Mutating a minibinder against a DsbD domain-containing protein

The target is a protein-disulfide reductase DsbD domain-containing protein from an unclassified Paraflavitalea, and the sequence used may be a single domain of it.

Target sequence: MRSYFLLLLVTIGFSTLQAQDKAVNWTANARKIDNKTYEVRIVAEIGNNWHLYSQNAGPDMPAPTVISFNRNPLVLVNGKPKEVGKLITKKEAALDAVVNYYEQRVEFVQVVKLKGKVKTNFTGKVEYTVCNNTRCLPPADYDFTVNIGG

The binder is a helical minibinder of 71 residues.

Starting design: DQEAELLALYKQWKALGLKDRKLHQRAVMSIIFLSRINTGKVPMTEEEKAEVRAEAEEVRRELEAEIAANQ

Backbone model:
């Protein structure tokens, strides 16, 4: 009786669908707050020891969080998202600069208005950077879609 | 002094009006992390220090190349 061992080349996928300990986890949702008025919340859950920079990261900081919305002629967008979280402001003497960032959690809140009684999606992108005390991850994008109306 | 040299190159690169969001961020953060090594105010392992120095050296090369290409 001969035993054959099939050597399977298993490509170990480093990408799984399981949640990993990530520096940041993004979600987005919308809720109706008034007739034709919706609140869009883009939420960052920030891992321990990681920092996410504010949209107003500092006058000399090149890596602010940038939130952009795709044009939708059914949706009126005024101003920039408001930040909801505990802002941390730190002086970085090496650059004679002040930096603004978040730990743990921050929400970016945008109020939008629909034109008429319609259902549509509202989409956009968050360009962001997270750093710890010794390194930064490469700049990254979070693309979001939320449904509004109905 | 790697921090001082990188800061000088960064200022030169920035003064040329060159635009590269990723390189700009890498340069700024490398200067900050090198300062943390030099001051000792943030605990770092020797492996973490080596990673900071290696990234800062790569940023130095990229800044020099862009400066040279635009002079």
């Amino acid at each position: 009786m001969r035993s054959y061992f099939l050597l399977l080349l298993v490509t170990i996928g480093f990408s799984t669908l399981q949640a990993q300990d990530k520096a940041v986890n993004w979600t987005a949702n919308a809720r109706k707050i008034d007739n034709k008025t919706y609140e869009v919340r883009i939420v960052a859950e920030i891992g321990n020891n990681w920092h996410l920079y504010s949209q107003n990261a500092g006058p000399d900081m090149p890596a602010p969080t940038v939130i952009s919305f795709n044009r939708n002629p059914l949706v009126l967008v005024n101003g920039k998202p408001k930040e909801v979280g505990k802002l941390i402001t730190k002086k970085e003497a090496a650059l004679d600069a002040v930096v603004n960032y978040y730990e743990q959690r921050v929400e970016f809140v945008q109020v939008v208005k629909l034109k008429g009684k319609v259902k549509t999606n509202f989409t956009g992108k968050v360009e962001y950077t997270v750093c710890n005390n010794t390194r930064c991850l490469p700049p990254a994008d979070y693309d979001f879609t939320v449904n509004i109306g109905g | 002094d790697q921090e001082a040299e990188l800061l000088a190159l960064y200022k030169q690169w920035k003064a040329l009006g060159l635009k590269d969001r990723k390189l700009h961020q890498r340069a700024v953060m490398s200067i900050i992390f090198l300062s943390r090594i030099n001051t000792g105010k943030v605990p770092m392992t020797e492996e973490e220090k080596a990673e900071v120095r290696a990234e800062a050296e790569e940023v130095r090369r990229e800044l020099e190349a862009e400066i040279a290409a635009n002079q």

The target's site is built from strands and loops, including the stretch from Asp60 to Pro64, a loop bearing Ala94 and Leu95, and the segment from Cys131 to Cys136. The starting binder meets it mainly through helix 2, with help from the following loop and helix 3. All structures and changes in binding described here are computed, not measured. Each round mutates the incumbent, the best design so far, and is judged against it.

The first round changes binder His24 to Asn and Ser35 to Asn, both in helix 2. His24 rests on target Pro62, while Ser35 grazes target Ala94. The prediction places the pair about level with the incumbent, which stays. Asn24 has no lasting contact and Asn35 settles against Ala94, so either both changes matter little or they cancel.

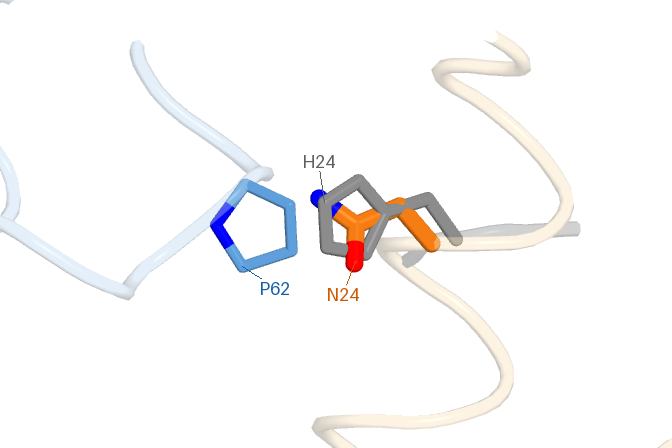
His24 to Asn near target Pro62, with the old side chain in gray, the new one in orange and the target in blue. Each close-up shows one of several predicted models, with close polar atoms joined by dashes; the text counts only contacts that most of the models share.

Next come Tyr10 to Asp in helix 1 and Arg36 to Glu in helix 2. Tyr10 brushes target Leu95. Arg36 lies near the target's similarly charged Lys90, but forms a salt bridge with its Glu92 and a hydrogen bond to its Asn133 backbone. The pair appears detrimental to predicted binding and is dropped. Asp10 loses contact and Glu36 makes neither bond. A negative charge near Glu92 is a plausible cause, though Asp10 may contribute.

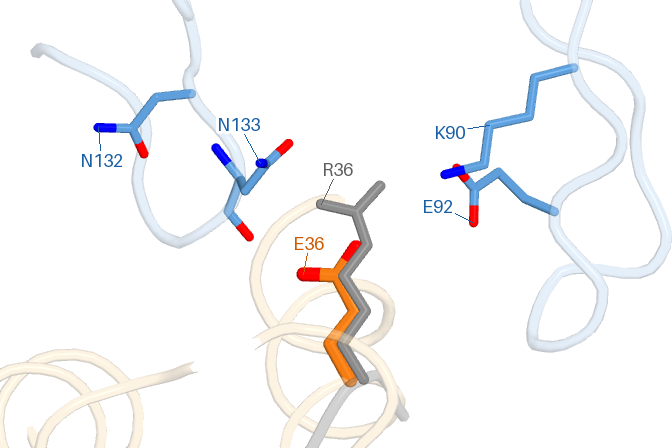
Arg36 to Glu, with target Lys90, Glu92 and Asn133.

The third round takes Met29 to Phe in helix 2 and Val52 to Gln in helix 3. Met29 lies against target Cys131 and Cys136, and Val52 only just reaches target Thr134. With both introduced, predicted affinity rises greatly, and this design becomes the incumbent. Phe29 keeps the cysteines and adds target Tyr53, Met61, Ala63 and Thr129, suggesting that the ring fills a largely nonpolar hollow. Gln52 hydrogen-bonds to the Thr134 backbone, and binder Glu48 gains a hydrogen bond to Thr134 too. Either mutation could be responsible.

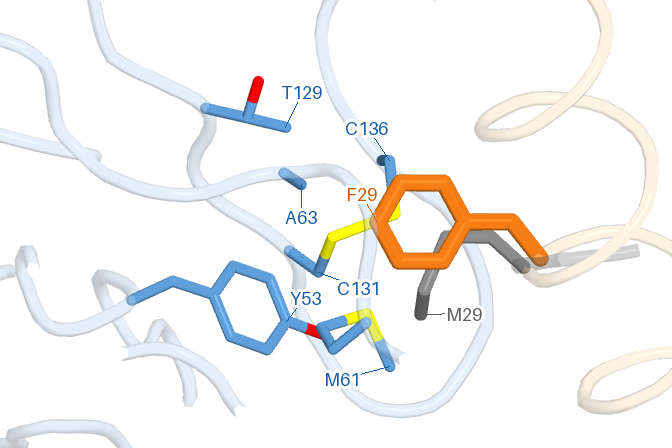
Met29 to Phe, with target Tyr53, Met61, Ala63, Thr129, Cys131 and Cys136.

Phe33 to Gln and Ser35 to Arg follow in helix 2. Phe33 covers the target loop from Asn133 to Cys136, and Ser35 skims target Ala94. The computed effect on binding is strongly unfavorable, so neither is kept. Arg35 packs against Ala94, but Gln33 hardly reaches the loop. The binder shifts, pulling Phe29 off target Tyr53 and Met61. The ring at 33 may help hold the helix in position.

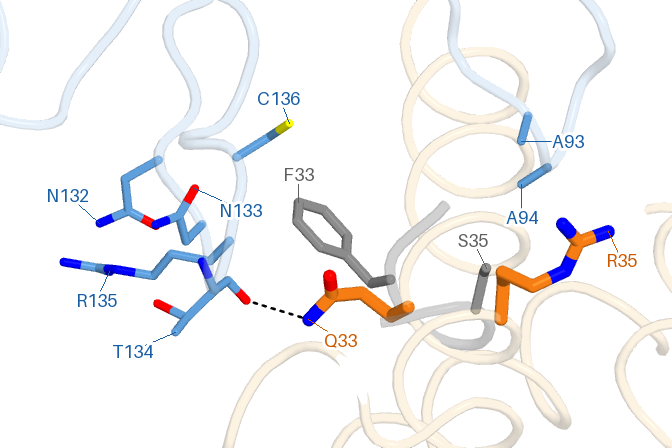
Phe33 to Gln and Ser35 to Arg, with target Ala94 and Asn132 through Cys136.

Round five tries His24 to Arg, at the contact with target Pro62, and Arg36 to Asn, at the salt bridge with target Glu92. Together they impair modelled binding and are discarded. Arg24 still meets Pro62 and Asn36 retains the bond to the target's Asn133 backbone, but the salt bridge is gone. As in round two, that loss is a likely but unisolated cause.

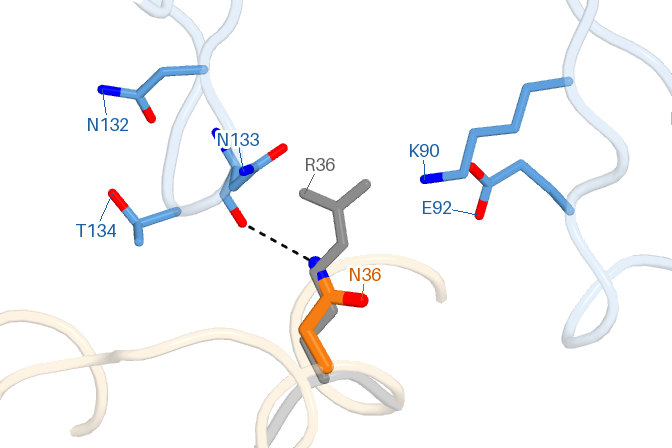
Arg36 to Asn, with target Lys90, Glu92 and Asn133.

Round six pairs Val28 to Ile with the reversal of Phe29 to Met. Val28, also in helix 2, sits against target Met61, Pro62 and Leu95, beside the hollow that Phe29 occupies. The calculation puts this variant below the incumbent, which stands. Ile28 keeps the same partners, whereas Met29 gives up target Met61, Ala63 and Thr129 while picking up Pro62. This supports a preference for the ring at 29, although Ile28 could share the cost.

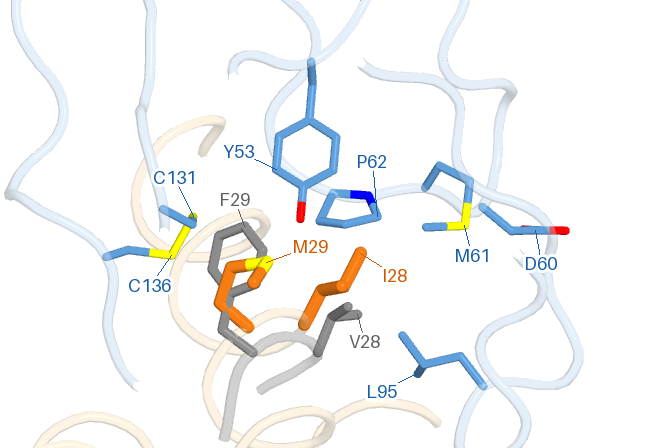
Phe29 to Met and Val28 to Ile, with target Tyr53, Met61, Pro62, Leu95, Cys131 and Cys136.

The seventh round changes Phe33 to Met and, in the binder's loop, Met44 to Leu. Phe33 spans target Asn133 to Cys136, and Met44 leans on Thr134 within that stretch. The pair looks severely detrimental to predicted binding and is rejected. Leu44 preserves its contact, but Met33 holds only Thr134. Binder Phe29 also loses some packing, and Arg36 its salt bridge. Being nonpolar is apparently not enough at 33.

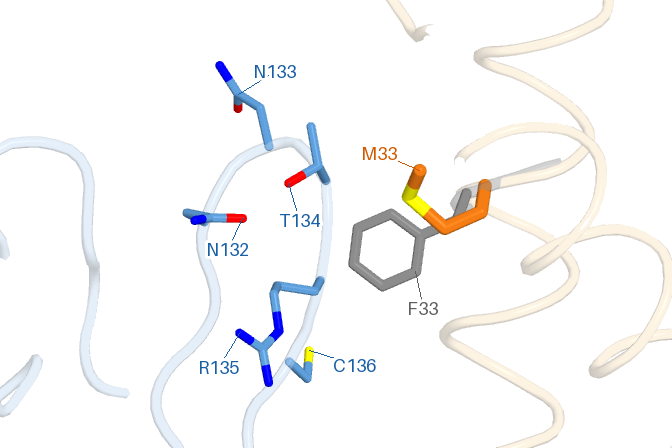
Phe33 to Met, with target Asn132 through Cys136.

Phe33 to His is then combined with Glu51 to Ser in helix 3. Both original residues meet target Arg135, Phe33 by packing and Glu51 through a salt bridge. With these mutations, computed affinity falls steeply, and the incumbent remains. His33 covers only target Thr134 and Arg135, Ser51 makes no stable contact, and binder Glu48 loses its hydrogen bond. Each Phe33 replacement has come with another mutation, but their shared pattern suggests that this loop needs a broad, hydrophobic ring.

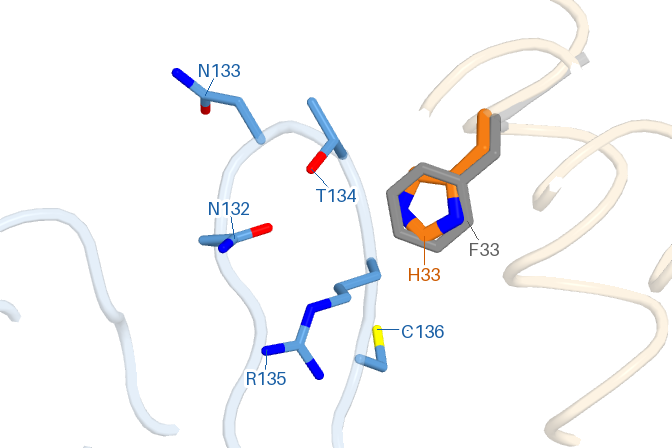
Phe33 to His, with target Asn132 through Cys136.

Round nine makes Leu7 to Glu and Tyr10 to Lys in helix 1. Leu7 lightly touches target Ala94 and Leu95, and in the incumbent Tyr10 packs against Leu95. The predicted effect is unfavorable, and both are dropped. Glu7 has no persistent contact, while Lys10 hydrogen-bonds to the Ala94 backbone and binder Trp13 now meets Leu95. Charged side chains may be poor neighbors for this nonpolar patch, even with a new bond.

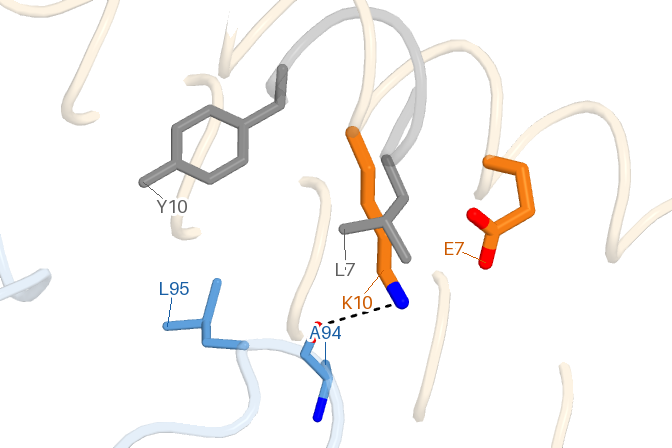
Tyr10 to Lys and Leu7 to Glu, with target Ala94 and Leu95.

The tenth round brings Gln25 to Glu in helix 2 and Glu48 to Asn in helix 3. Gln25 lies on target Pro62 and Ala63, and Glu48 both packs against and hydrogen-bonds to target Thr134. In this binder the pair weakens predicted binding and is not retained. Glu25 keeps its packing and bonds to target Thr129, while Asn48 merely brushes Thr134 and Arg135. Either the lost grip at 48 or a partly buried charge at 25 could account for this.

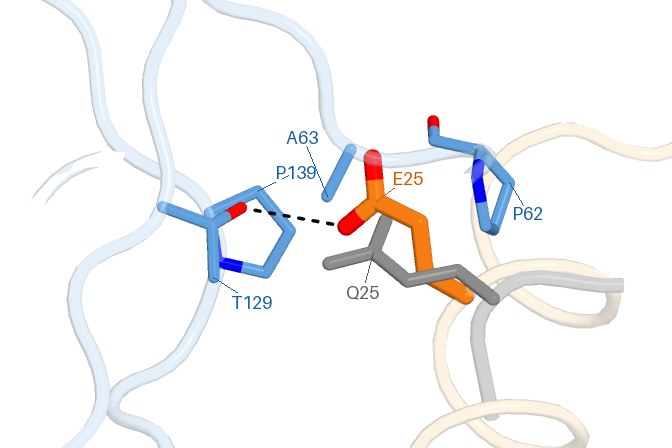
Gln25 to Glu, with target Pro62, Ala63, Thr129 and Pro139.

Round eleven reverses charges with Lys14 to Glu in helix 1 and Glu48 to Lys. Lys14 forms a salt bridge with target Asp60, and Glu48 holds target Thr134. Modelling places the variant far below the incumbent, so it is set aside. Glu14 loses contact, Lys48 scarcely reaches Thr134, and binder Glu51 loses its bridge to target Arg135. Repulsion may act at both ends, between Glu14 and Asp60 and between Lys48 and Arg135.

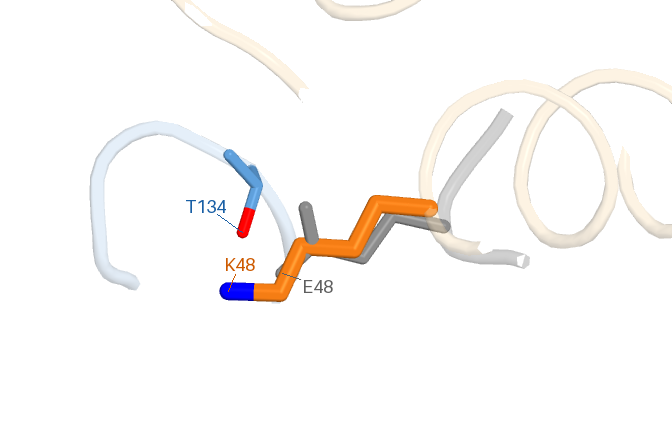
Glu48 to Lys, with target Thr134.

Glu3 to Asp shortens a helix 1 side chain that grazes target Ala94. It appears essentially inconsequential for predicted binding, and the incumbent is unchanged. Asp3 falls out of contact and binder Tyr10 slips off target Leu95, suggesting that neither contact contributes much.

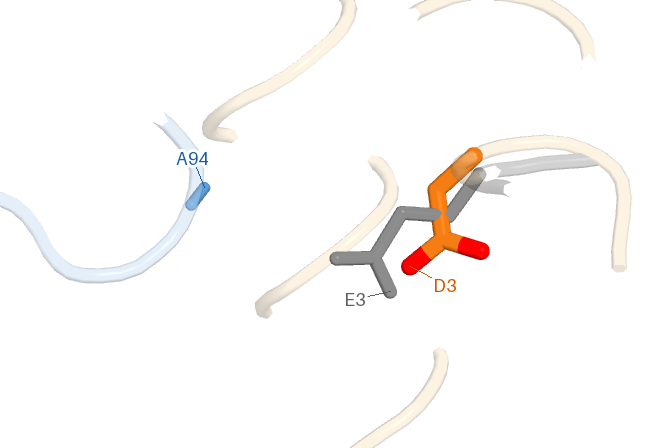
Glu3 to Asp, with target Ala94.

Round thirteen combines Lys14 to Ile, at the salt bridge with target Asp60, and Met44 to Phe, at the loop contact with target Thr134. With these in place, modelled affinity rises, and both pass into a new incumbent. Ile14 makes no steady contact, so the salt bridge seems dispensable. Phe44 still lies on Thr134 and may cover it better, but the contacts neither explain the gain nor assign it to one mutation.

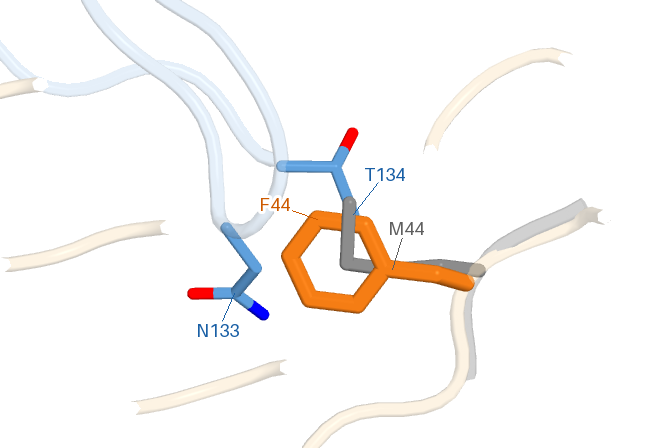
Met44 to Phe, with target Asn133 and Thr134.

Val28 to Phe enlarges the side chain facing target Met61, Pro62 and Leu95. Its computed effect on binding is favorable, and it is carried forward. Phe28 keeps those partners and extends to target Ala97 and Val99, probably filling hydrophobic space that neither Val nor Ile reaches. The gain belongs to this mutation alone, and comes despite binder Glu51 losing its bridge to target Arg135.

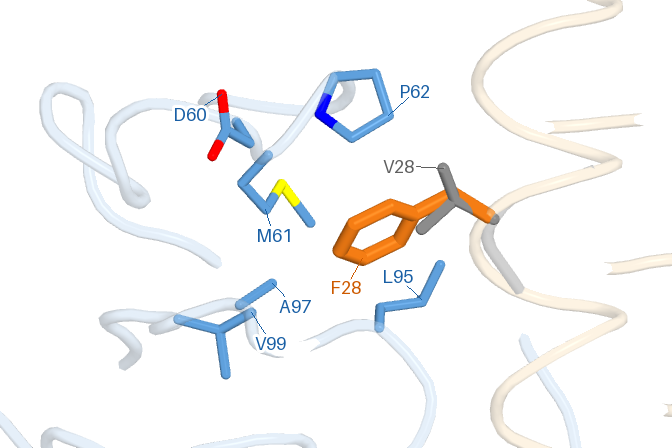
Val28 to Phe, with target Met61, Pro62, Leu95, Ala97 and Val99.

Glu48 to Asn now returns by itself, replacing the residue that packs against and bonds to target Thr134. It has little effect on predicted binding, so Glu48 stays. Asn48 loses the packing but keeps the hydrogen bond, which may suffice. This points toward Glu25 as the liability in round ten, though the surrounding design has since changed.

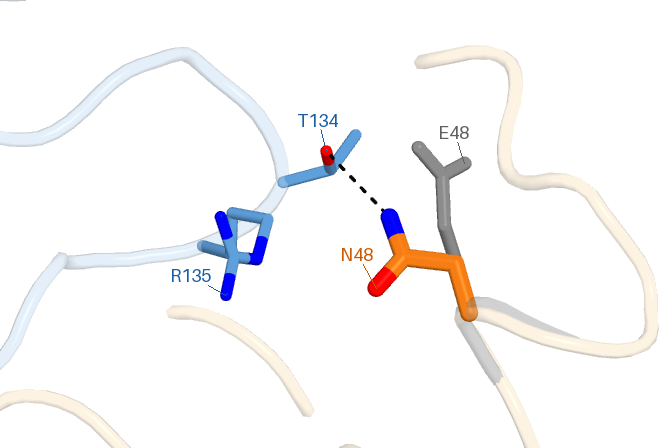
Glu48 to Asn, with target Thr134 and Arg135.

Phe44 to Ser removes the ring resting on target Thr134. The prediction ranks it below the incumbent, and Phe44 is retained. Ser44 makes only glancing contact, so nonpolar bulk probably helps here, although this does not show that Phe is better than Met.

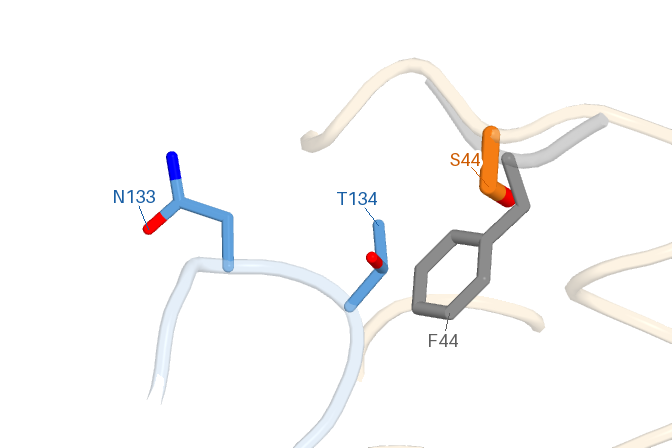
Phe44 to Ser, with target Asn133 and Thr134.

The best design overall carries Lys14 to Ile, Val28 to Phe, Met29 to Phe, Met44 to Phe and Val52 to Gln. It is predicted to bind far better than the start, with a confidently modelled interface.

Final design: DQEAELLALYKQWIALGLKDRKLHQRAFFSIIFLSRINTGKVPFTEEEKAEQRAEAEEVRRELEAEIAANQ

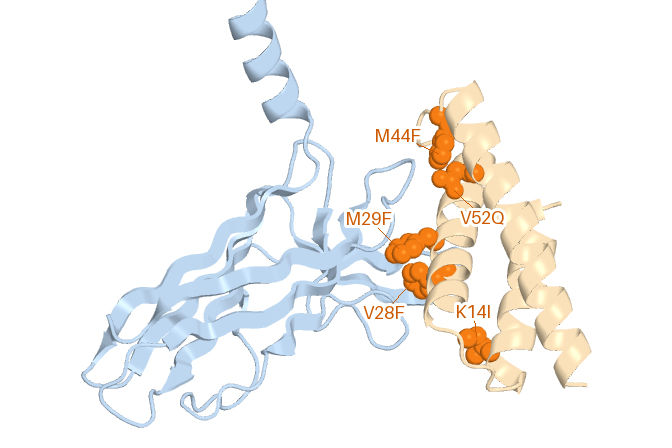
The final complex, with the target in pale blue, the binder in pale orange and the side chains that differ from the start as orange spheres.

Against this target, the predictions favor an aromatic core on binder helix 2: Phe28 reaching target Ala97 and Val99, Phe29 between target Tyr53, Met61 and the cysteines, and Phe33 across target Asn133 to Cys136. Binder Ile31 and Ile32, never varied, add packing on target Leu95. Around this core they favor Arg36 facing target Glu92, a bulky nonpolar residue at binder position 44, and hydrogen-bonding side chains at 48 and 52 for target Thr134.

On evidence mostly from paired mutations, the predictions argue against smaller or more polar residues at binder positions 29, 33 and 44, and against removing the positive charge at 36. They also disfavor new charges at 7 and 10, acids at 14 and 25, and Lys at 48.